Antibody swaps against a plasmid-encoded fimbriae regulation protein

The binder covers a helical surface of the plasmid-encoded fimbriae regulation protein from Enterobacterales, where hydrophobic side chains lie among charged and polar ones. All structures and binding effects here are computed rather than measured, and may be mistaken.

Target sequence: MMLNRKDADYYLGKEIMLARIRRGALIPAKVNEEHFWLLIGISSIHSEKIIQALRDYLVFGVSRKDVCERYEVNNGYFSTSLNRLSRISQAAAQMVVYYS

Starting antibody Fv: VH: EVQLVQSGAEVKKPGSSVKVSCKASGGLFLLYAISWVRQAPGQGLEWMGAIMLLIRYTNYAQKFQGRVTITADESTSTAYMELSSLRSEDTAVYYCARDGLGRYGLAYWGQGTLVTVSS VL: NFMLTQPHSVSESPGKTVTISCTRSSGSIRVFRVQWYQQRPGSAPTTVIYEHNKRPSGVPDRFSGSIDSSSNSASLTISGLKTEDEADYYCQSSGDTLFQYIFGGGTKLTVL

Predicted structure:
Amino acid sequence: MMLNRKDADYYLGKEIMLARIRRGALIPAKVNEEHFWLLIGISSIHSEKIIQALRDYLVFGVSRKDVCERYEVNNGYFSTSLNRLSRISQAAAQMVVYYS
Amino acid sequence: EVQLVQSGAEVKKPGSSVKVSCKASGGLFLLYAISWVRQAPGQGLEWMGAIMLLIRYTNYAQKFQGRVTITADESTSTAYMELSSLRSEDTAVYYCARDGLGRYGLAYWGQGTLVTVSS
Amino acid sequence: NFMLTQPHSVSESPGKTVTISCTRSSGSIRVFRVQWYQQRPGSAPTTVIYEHNKRPSGVPDRFSGSIDSSSNSASLTISGLKTEDEADYYCQSSGDTLFQYIFGGGTKLTVL
């Protein structure tokens, strides 16, 4: 059975996104807010400004430029903090087997 | 389900303090963000502050800074709000409310605690 | 440092539609998400709209919310008014710090 190209591309893109999420990737605008707070709670991120910027970016989908301007956060510091949270999320995804 | 049960009504004299408790059930208390909101008779809702144990965070409305202390005890799943130097205008119903963290706003409310400040 | 301004009261007949406004004095209403609460006498508030226009489970679809960026305001609309809708309604939005919330002054809805 052959899917048309448009349908096949759509389903493949969706499967790739789901696989990334299962491995702990944090997709902007796609992070559930309670999930976000759990990640922050197990992190060492304590700056109120960076926490608000990360929340607006990951949960609400505000652009990177806008969150850095709004909360007066250096773009490099935002990237470093996002990477820290992403690594924590990846580790958390690997821990699922120990709680299931 | 989630329930917030508050301590009973209190009558206080001016200059004293009151401590209202809010016992939570139906989940992991560490993950709760609890706000305190008051309402004077015939008046609107007024946010006083909030606490979230998971991130060791407390926040207070500027109006109450210096007079309010919000704490929580994880072992008893209970949040507390203490208001000091009471005045007659502090007469109000005091509510605790659980933040829905992106769903339903302040999603669950306690029954309210009437605090009356009179001489 | 912002205020949410609501009309003090509104009234309308059963079956009709009412709209309650909520204007934010500073900061974009679009960014600082708005919730609406219903409070009946003697009861704690309950959420009828969150994140501008979403309904919690169990809230009738005759309750709706919207925002208008040009006037920096939010609106709660109740269609098909029923006498049980008679209550005080509060808008609420976020301040500049985590979990900081500000309420509007409240609107008394009378259903005549």

Numbering is sequential along each chain, with no antibody scheme applied. Binder residues are labelled heavy or light, and unlabelled residues belong to the target. Initially, heavy M52, heavy I55, heavy L101, light L98 and light F99 gather around W37, while other contacts reach residues including E33, L38, E48, Q52 and F60. Each mutant is built from and compared with the baseline, the best design so far.

1. Heavy L53P replaces a CDR-H2 leucine that has no lasting contact with the target. The mutant scores level with the baseline and is set aside. Proline makes no contact either, though heavy Y32 gains a hydrogen bond to E34. The loop apparently tolerates a more constrained backbone here.

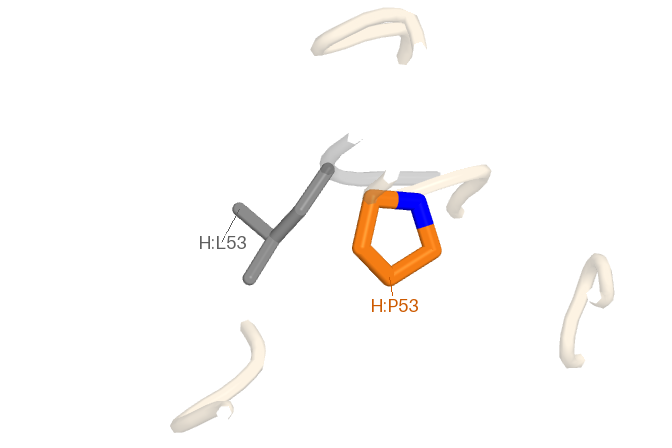
Heavy L53P, with the old side chain gray and the new one orange; target residues, blue in close-ups, are too distant to appear here. Only one of the repeated predictions is pictured each time, with dashes for its possible hydrogen bonds; some don't hold up in repeat predictions, and the text doesn't count them.

2. Heavy G102H changes a CDR-H3 glycine whose backbone hydrogen-bonds to E33, and light V31F a CDR-L1 valine resting against R70. Predicted binding is essentially unchanged, so neither is kept. Light F31 adds a backbone hydrogen bond to R70 and heavy R103 meets F60, but the E33 bond disappears and heavy L101 leaves W37. Gains and losses may cancel.

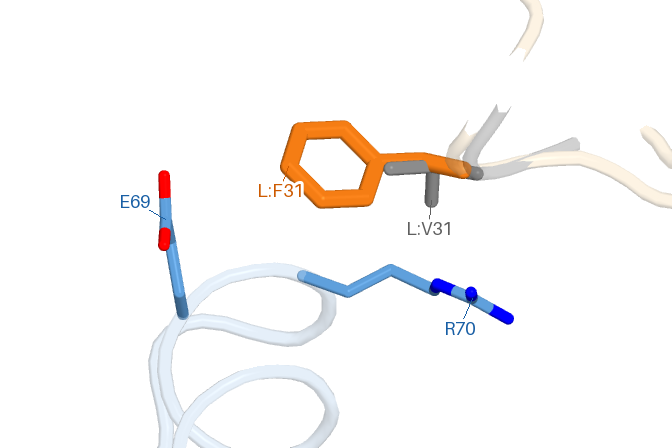
Light V31F beside E69 and R70, with the old binder overlaid on the new pose.

3. Light T97Y and light F99M alter CDR-L3, where the threonine grazes E48 and Q52 and the phenylalanine lies against W37. This mutant scores far below the baseline. Its placement is too uncertain to assign contacts. Losing an aromatic partner for W37 is a plausible cause, though the bulky tyrosine could contribute.

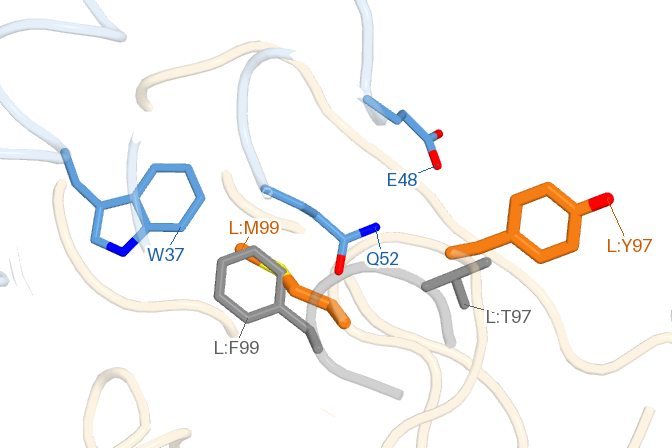
Light T97Y and light F99M with W37, E48 and Q52.

4. Light F99S changes only that phenylalanine beside W37. Predicted binding is far weaker, again without a reliable pose. This isolates the position's importance: a small, polar serine probably cannot replace the broad ring that meets the tryptophan.

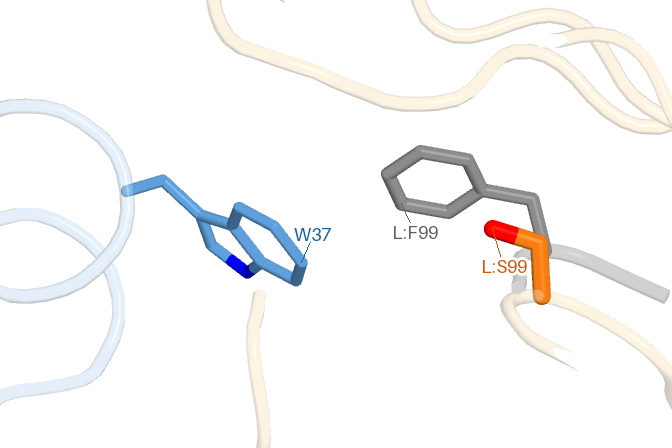
Light F99S beside W37.

5. Heavy Y57K replaces a CDR-H2 tyrosine hydrogen-bonded to E48, while heavy L101Y enlarges a CDR-H3 leucine touching W37. The pair scores about the same as the baseline and is not kept. Lysine touches E48 without the hydrogen bond, and the new tyrosine spans E33 and W37. Heavy Y32 bonds to E34, but heavy L54 leaves L38 and heavy G102 loses its E33 bond, suggesting an even trade.

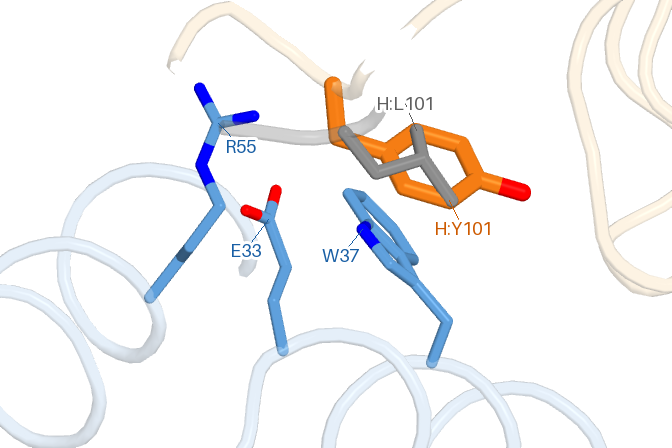
Heavy L101Y with E33, W37 and R55, the old binder overlaid on the new pose.

6. Heavy L101R puts a positive charge in place of the same leucine at W37. Predicted binding hardly moves, and leucine stays. Arginine forms a salt bridge with E34, which may compensate for the lost tryptophan contact.

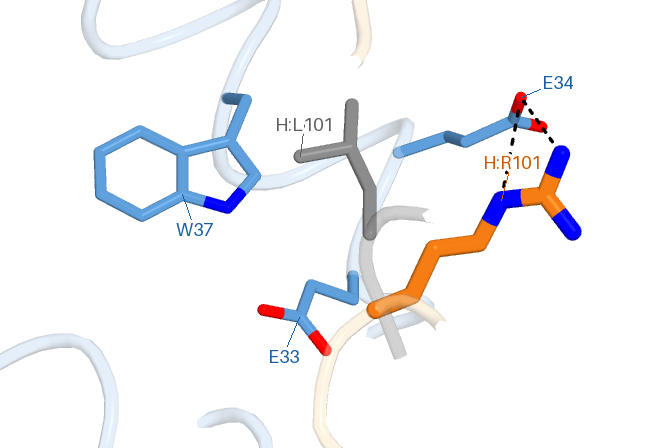
Heavy L101R with E33, E34 and W37.

7. Heavy G102R replaces the glycine bonded to E33, and light T97K the threonine skimming E48 and Q52. The mutant scores on a par with the baseline, which stands. Arginine retains the backbone bond and reaches F60, while lysine lies against E48. The cost of ordering these flexible side chains may offset their added contact.

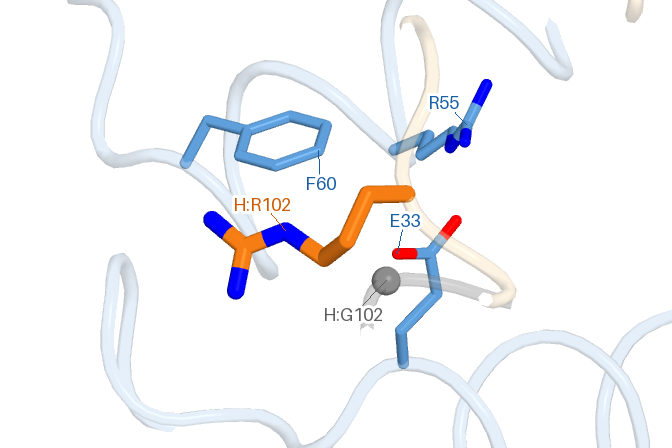
Heavy G102R with E33, R55 and F60.

8. Heavy T58I changes a CDR-H2 residue with no persistent target contact, and light V31A shortens the valine against R70. Predicted binding is stronger, and both swaps enter the baseline. Isoleucine still makes no steady contact, and alanine only brushes R70. The contacts do not explain the gain, and neither swap can be credited alone.

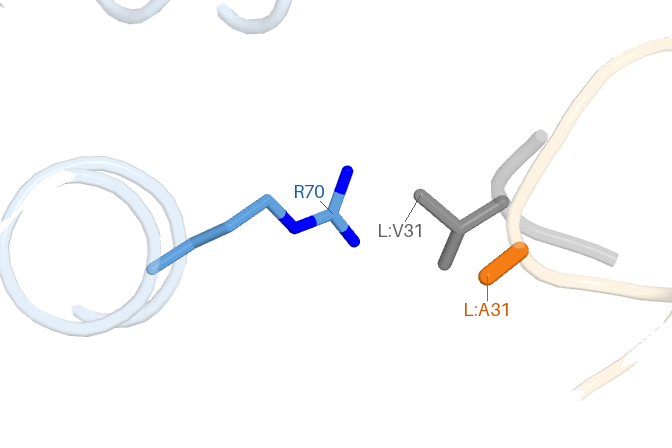
Light V31A beside R70.

9. Heavy L30I in CDR-H1 and heavy Y104G in CDR-H3 replace residues that do not consistently touch the target. The mutant scores above the baseline and replaces it. Neither new residue engages the target, but heavy L31 and heavy Y32 now meet E34, the latter with a hydrogen bond. The loops may settle differently, although that bond also appears in mutants 1 and 5 without a net gain.

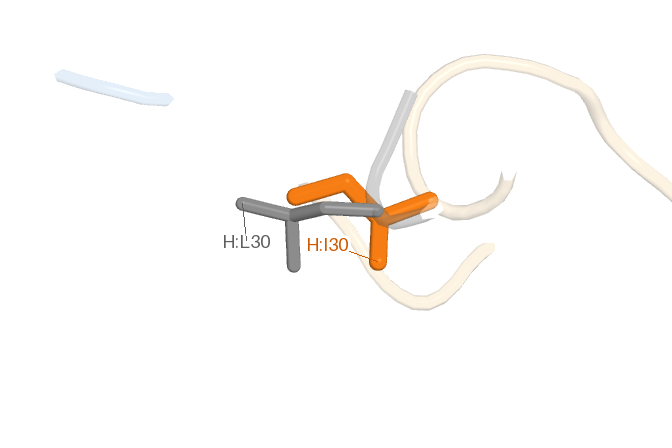
Heavy L30I, with no target residue near enough to draw.

10. Heavy L54I reshapes the CDR-H2 leucine lying over L38 and G41. Stronger predicted binding follows, and the swap is carried forward. Isoleucine touches the same residues. Because it branches closer to the backbone, it may better fit the shallow surface that glycine leaves on a helix.

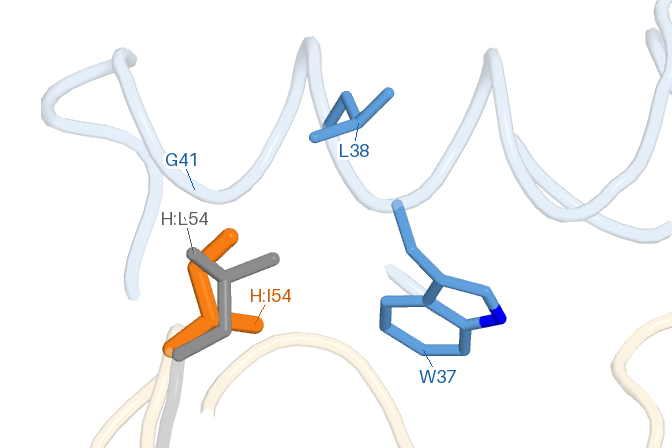
Heavy L54I with W37, L38 and G41.

11. Light L98V shortens a CDR-L3 leucine that contacts W37, E48 and Q52 and makes a backbone hydrogen bond to E48. The result scores far below the baseline. Valine keeps those neighbours but loses the bond, and heavy Y32 leaves E34 while heavy I55 meets I40. The shorter, beta-branched side chain may shift how the whole antibody sits.

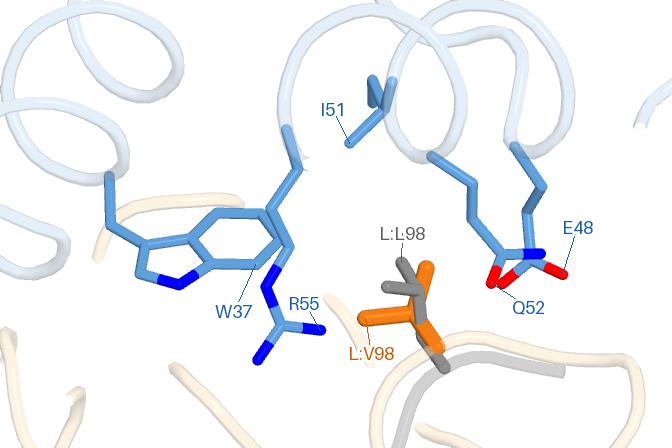
Light L98V with W37, E48, I51, Q52 and R55.

12. Heavy L101S replaces a leucine now touching E33, E34 and W37, and light D96L a CDR-L3 aspartate whose backbone bonds to Q52. Predicted binding is weaker. Light L96 preserves that bond, whereas serine only grazes E33 and E34. Lost packing at heavy 101 is a likely cause, but the swaps are not tested separately.

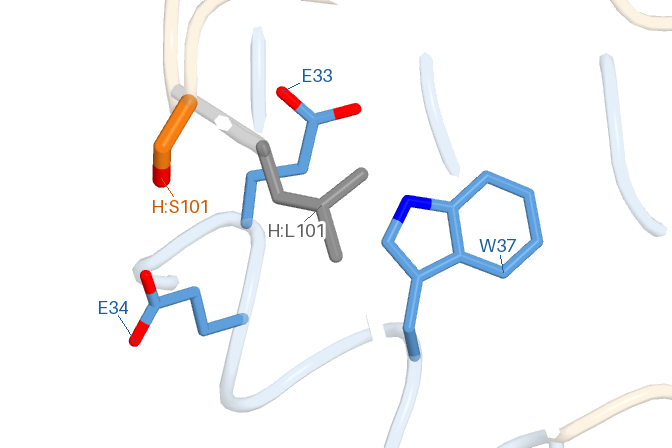
Heavy L101S with E33, E34 and W37.

13. Heavy D99G and light Q100G remove side chains from CDR-H3 and CDR-L3, neither in steady contact with the target. Predicted binding becomes much weaker. The glycines make no contacts of their own, while heavy Y32 loses E34 and heavy L101 loses W37. One or both original residues may brace the loops, which glycine would loosen.

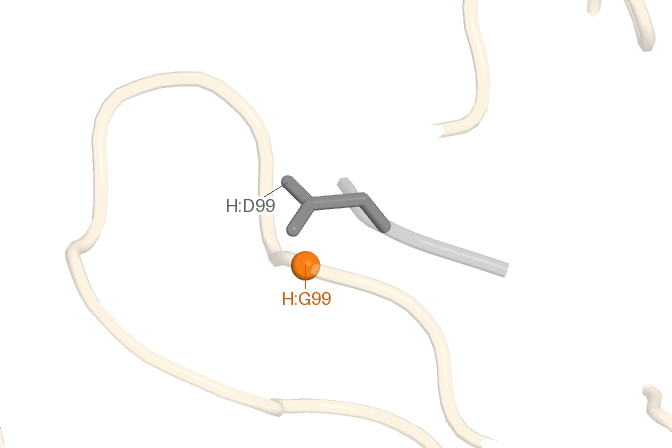
Heavy D99G, with no target residue within drawing range.

14. Heavy G100A adds a methyl group to a CDR-H3 glycine just reaching E34, and light Y101V replaces a CDR-L3 tyrosine with no regular target contact. Together they score below the baseline. Neither new residue holds the target; light R33 loses a salt bridge with D56, and light E51 leaves F60. An indirect change in loop support could be responsible.

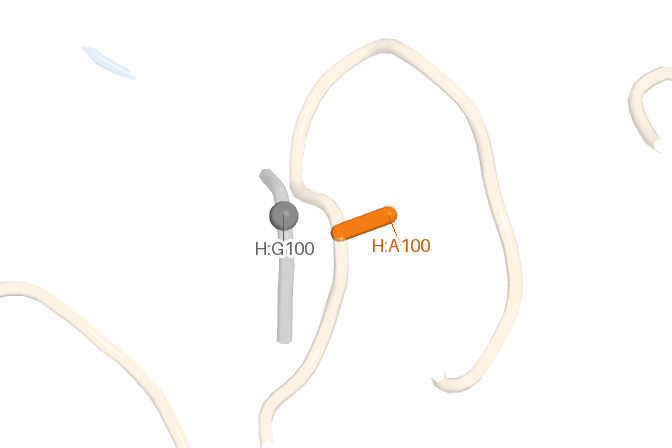
Heavy G100A, with no target residue close enough to show.

15. Heavy Y32R replaces the CDR-H1 tyrosine that rests against E34 and hydrogen-bonds to it. The mutant scores below the baseline. Despite its complementary charge, arginine scarcely reaches E34. The tyrosine's ring and hydroxyl probably suit the local geometry better.

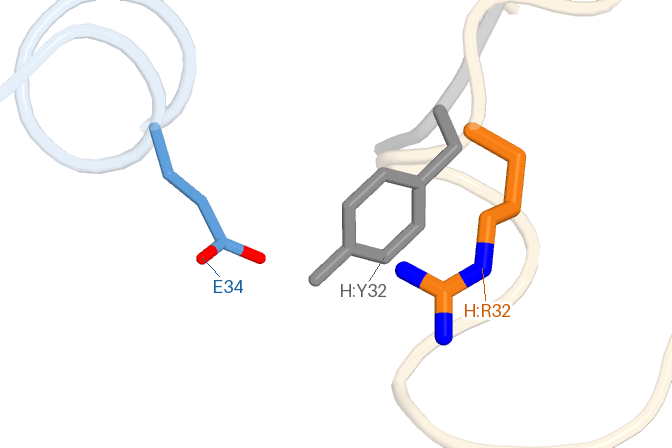
Heavy Y32R beside E34.

16. Heavy I54Y enlarges the residue over L38 and G41, while light E51Q neutralizes a CDR-L2 glutamate touching F60 near the like-charged E33. Predicted binding comes out weaker. Tyrosine adds W37 contact and a hydrogen bond to the L38 backbone, glutamine retains F60, and heavy D99 gains a salt bridge with R55. However, heavy L31 and heavy L101 lose W37, and light T97 loses E48. The larger ring may displace its neighbours, though either swap could be responsible.

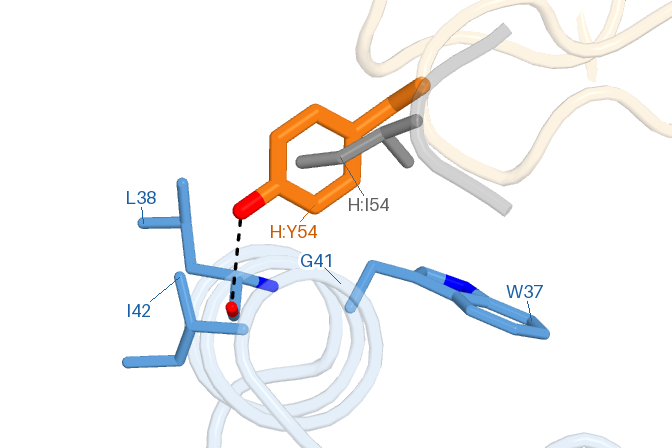
Heavy I54Y with W37, L38, G41 and I42.

The best design is mutant 10, which carries heavy L30I, heavy L54I, heavy T58I, heavy Y104G and light V31A. It scores far above the start, with moderate confidence in its predicted interface.

Final sequence: VH: EVQLVQSGAEVKKPGSSVKVSCKASGGLFILYAISWVRQAPGQGLEWMGAIMLIIRYINYAQKFQGRVTITADESTSTAYMELSSLRSEDTAVYYCARDGLGRGGLAYWGQGTLVTVSS VL: NFMLTQPHSVSESPGKTVTISCTRSSGSIRAFRVQWYQQRPGSAPTTVIYEHNKRPSGVPDRFSGSIDSSSNSASLTISGLKTEDEADYYCQSSGDTLFQYIFGGGTKLTVL

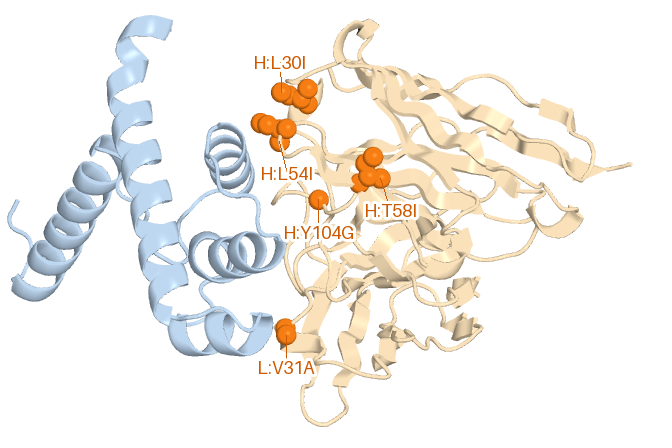
The final complex, with the target pale blue, the binder pale orange and side chains differing from the start as orange spheres.

The predictions favor a hydrophobic collar around W37, formed by heavy L31, heavy M52, heavy I55, heavy L101, light L98 and light F99. Single swaps argue most clearly for keeping the aromatic ring at light 99 and leucine at light 98, with its backbone bond to E48. They also favor isoleucine at heavy 54 over L38 and G41, and tyrosine at heavy 32 against E34. Heavy 101 appears to need reach, accepting leucine, tyrosine or arginine.

Around this core, the modelled interface pairs heavy Y57 with E48 and light R33 with D56, while the backbones of heavy G102 and light D96 bond to E33 and Q52. Added positive charge brings no predicted gain where tried, despite the nearby glutamates. The predictions discourage shrinking the residues around W37, trading that packing for extra polar bonds, and the paired swaps tried at heavy 99 and light 100 or heavy 100 and light 101, where residues with little target contact may hold the loops in shape.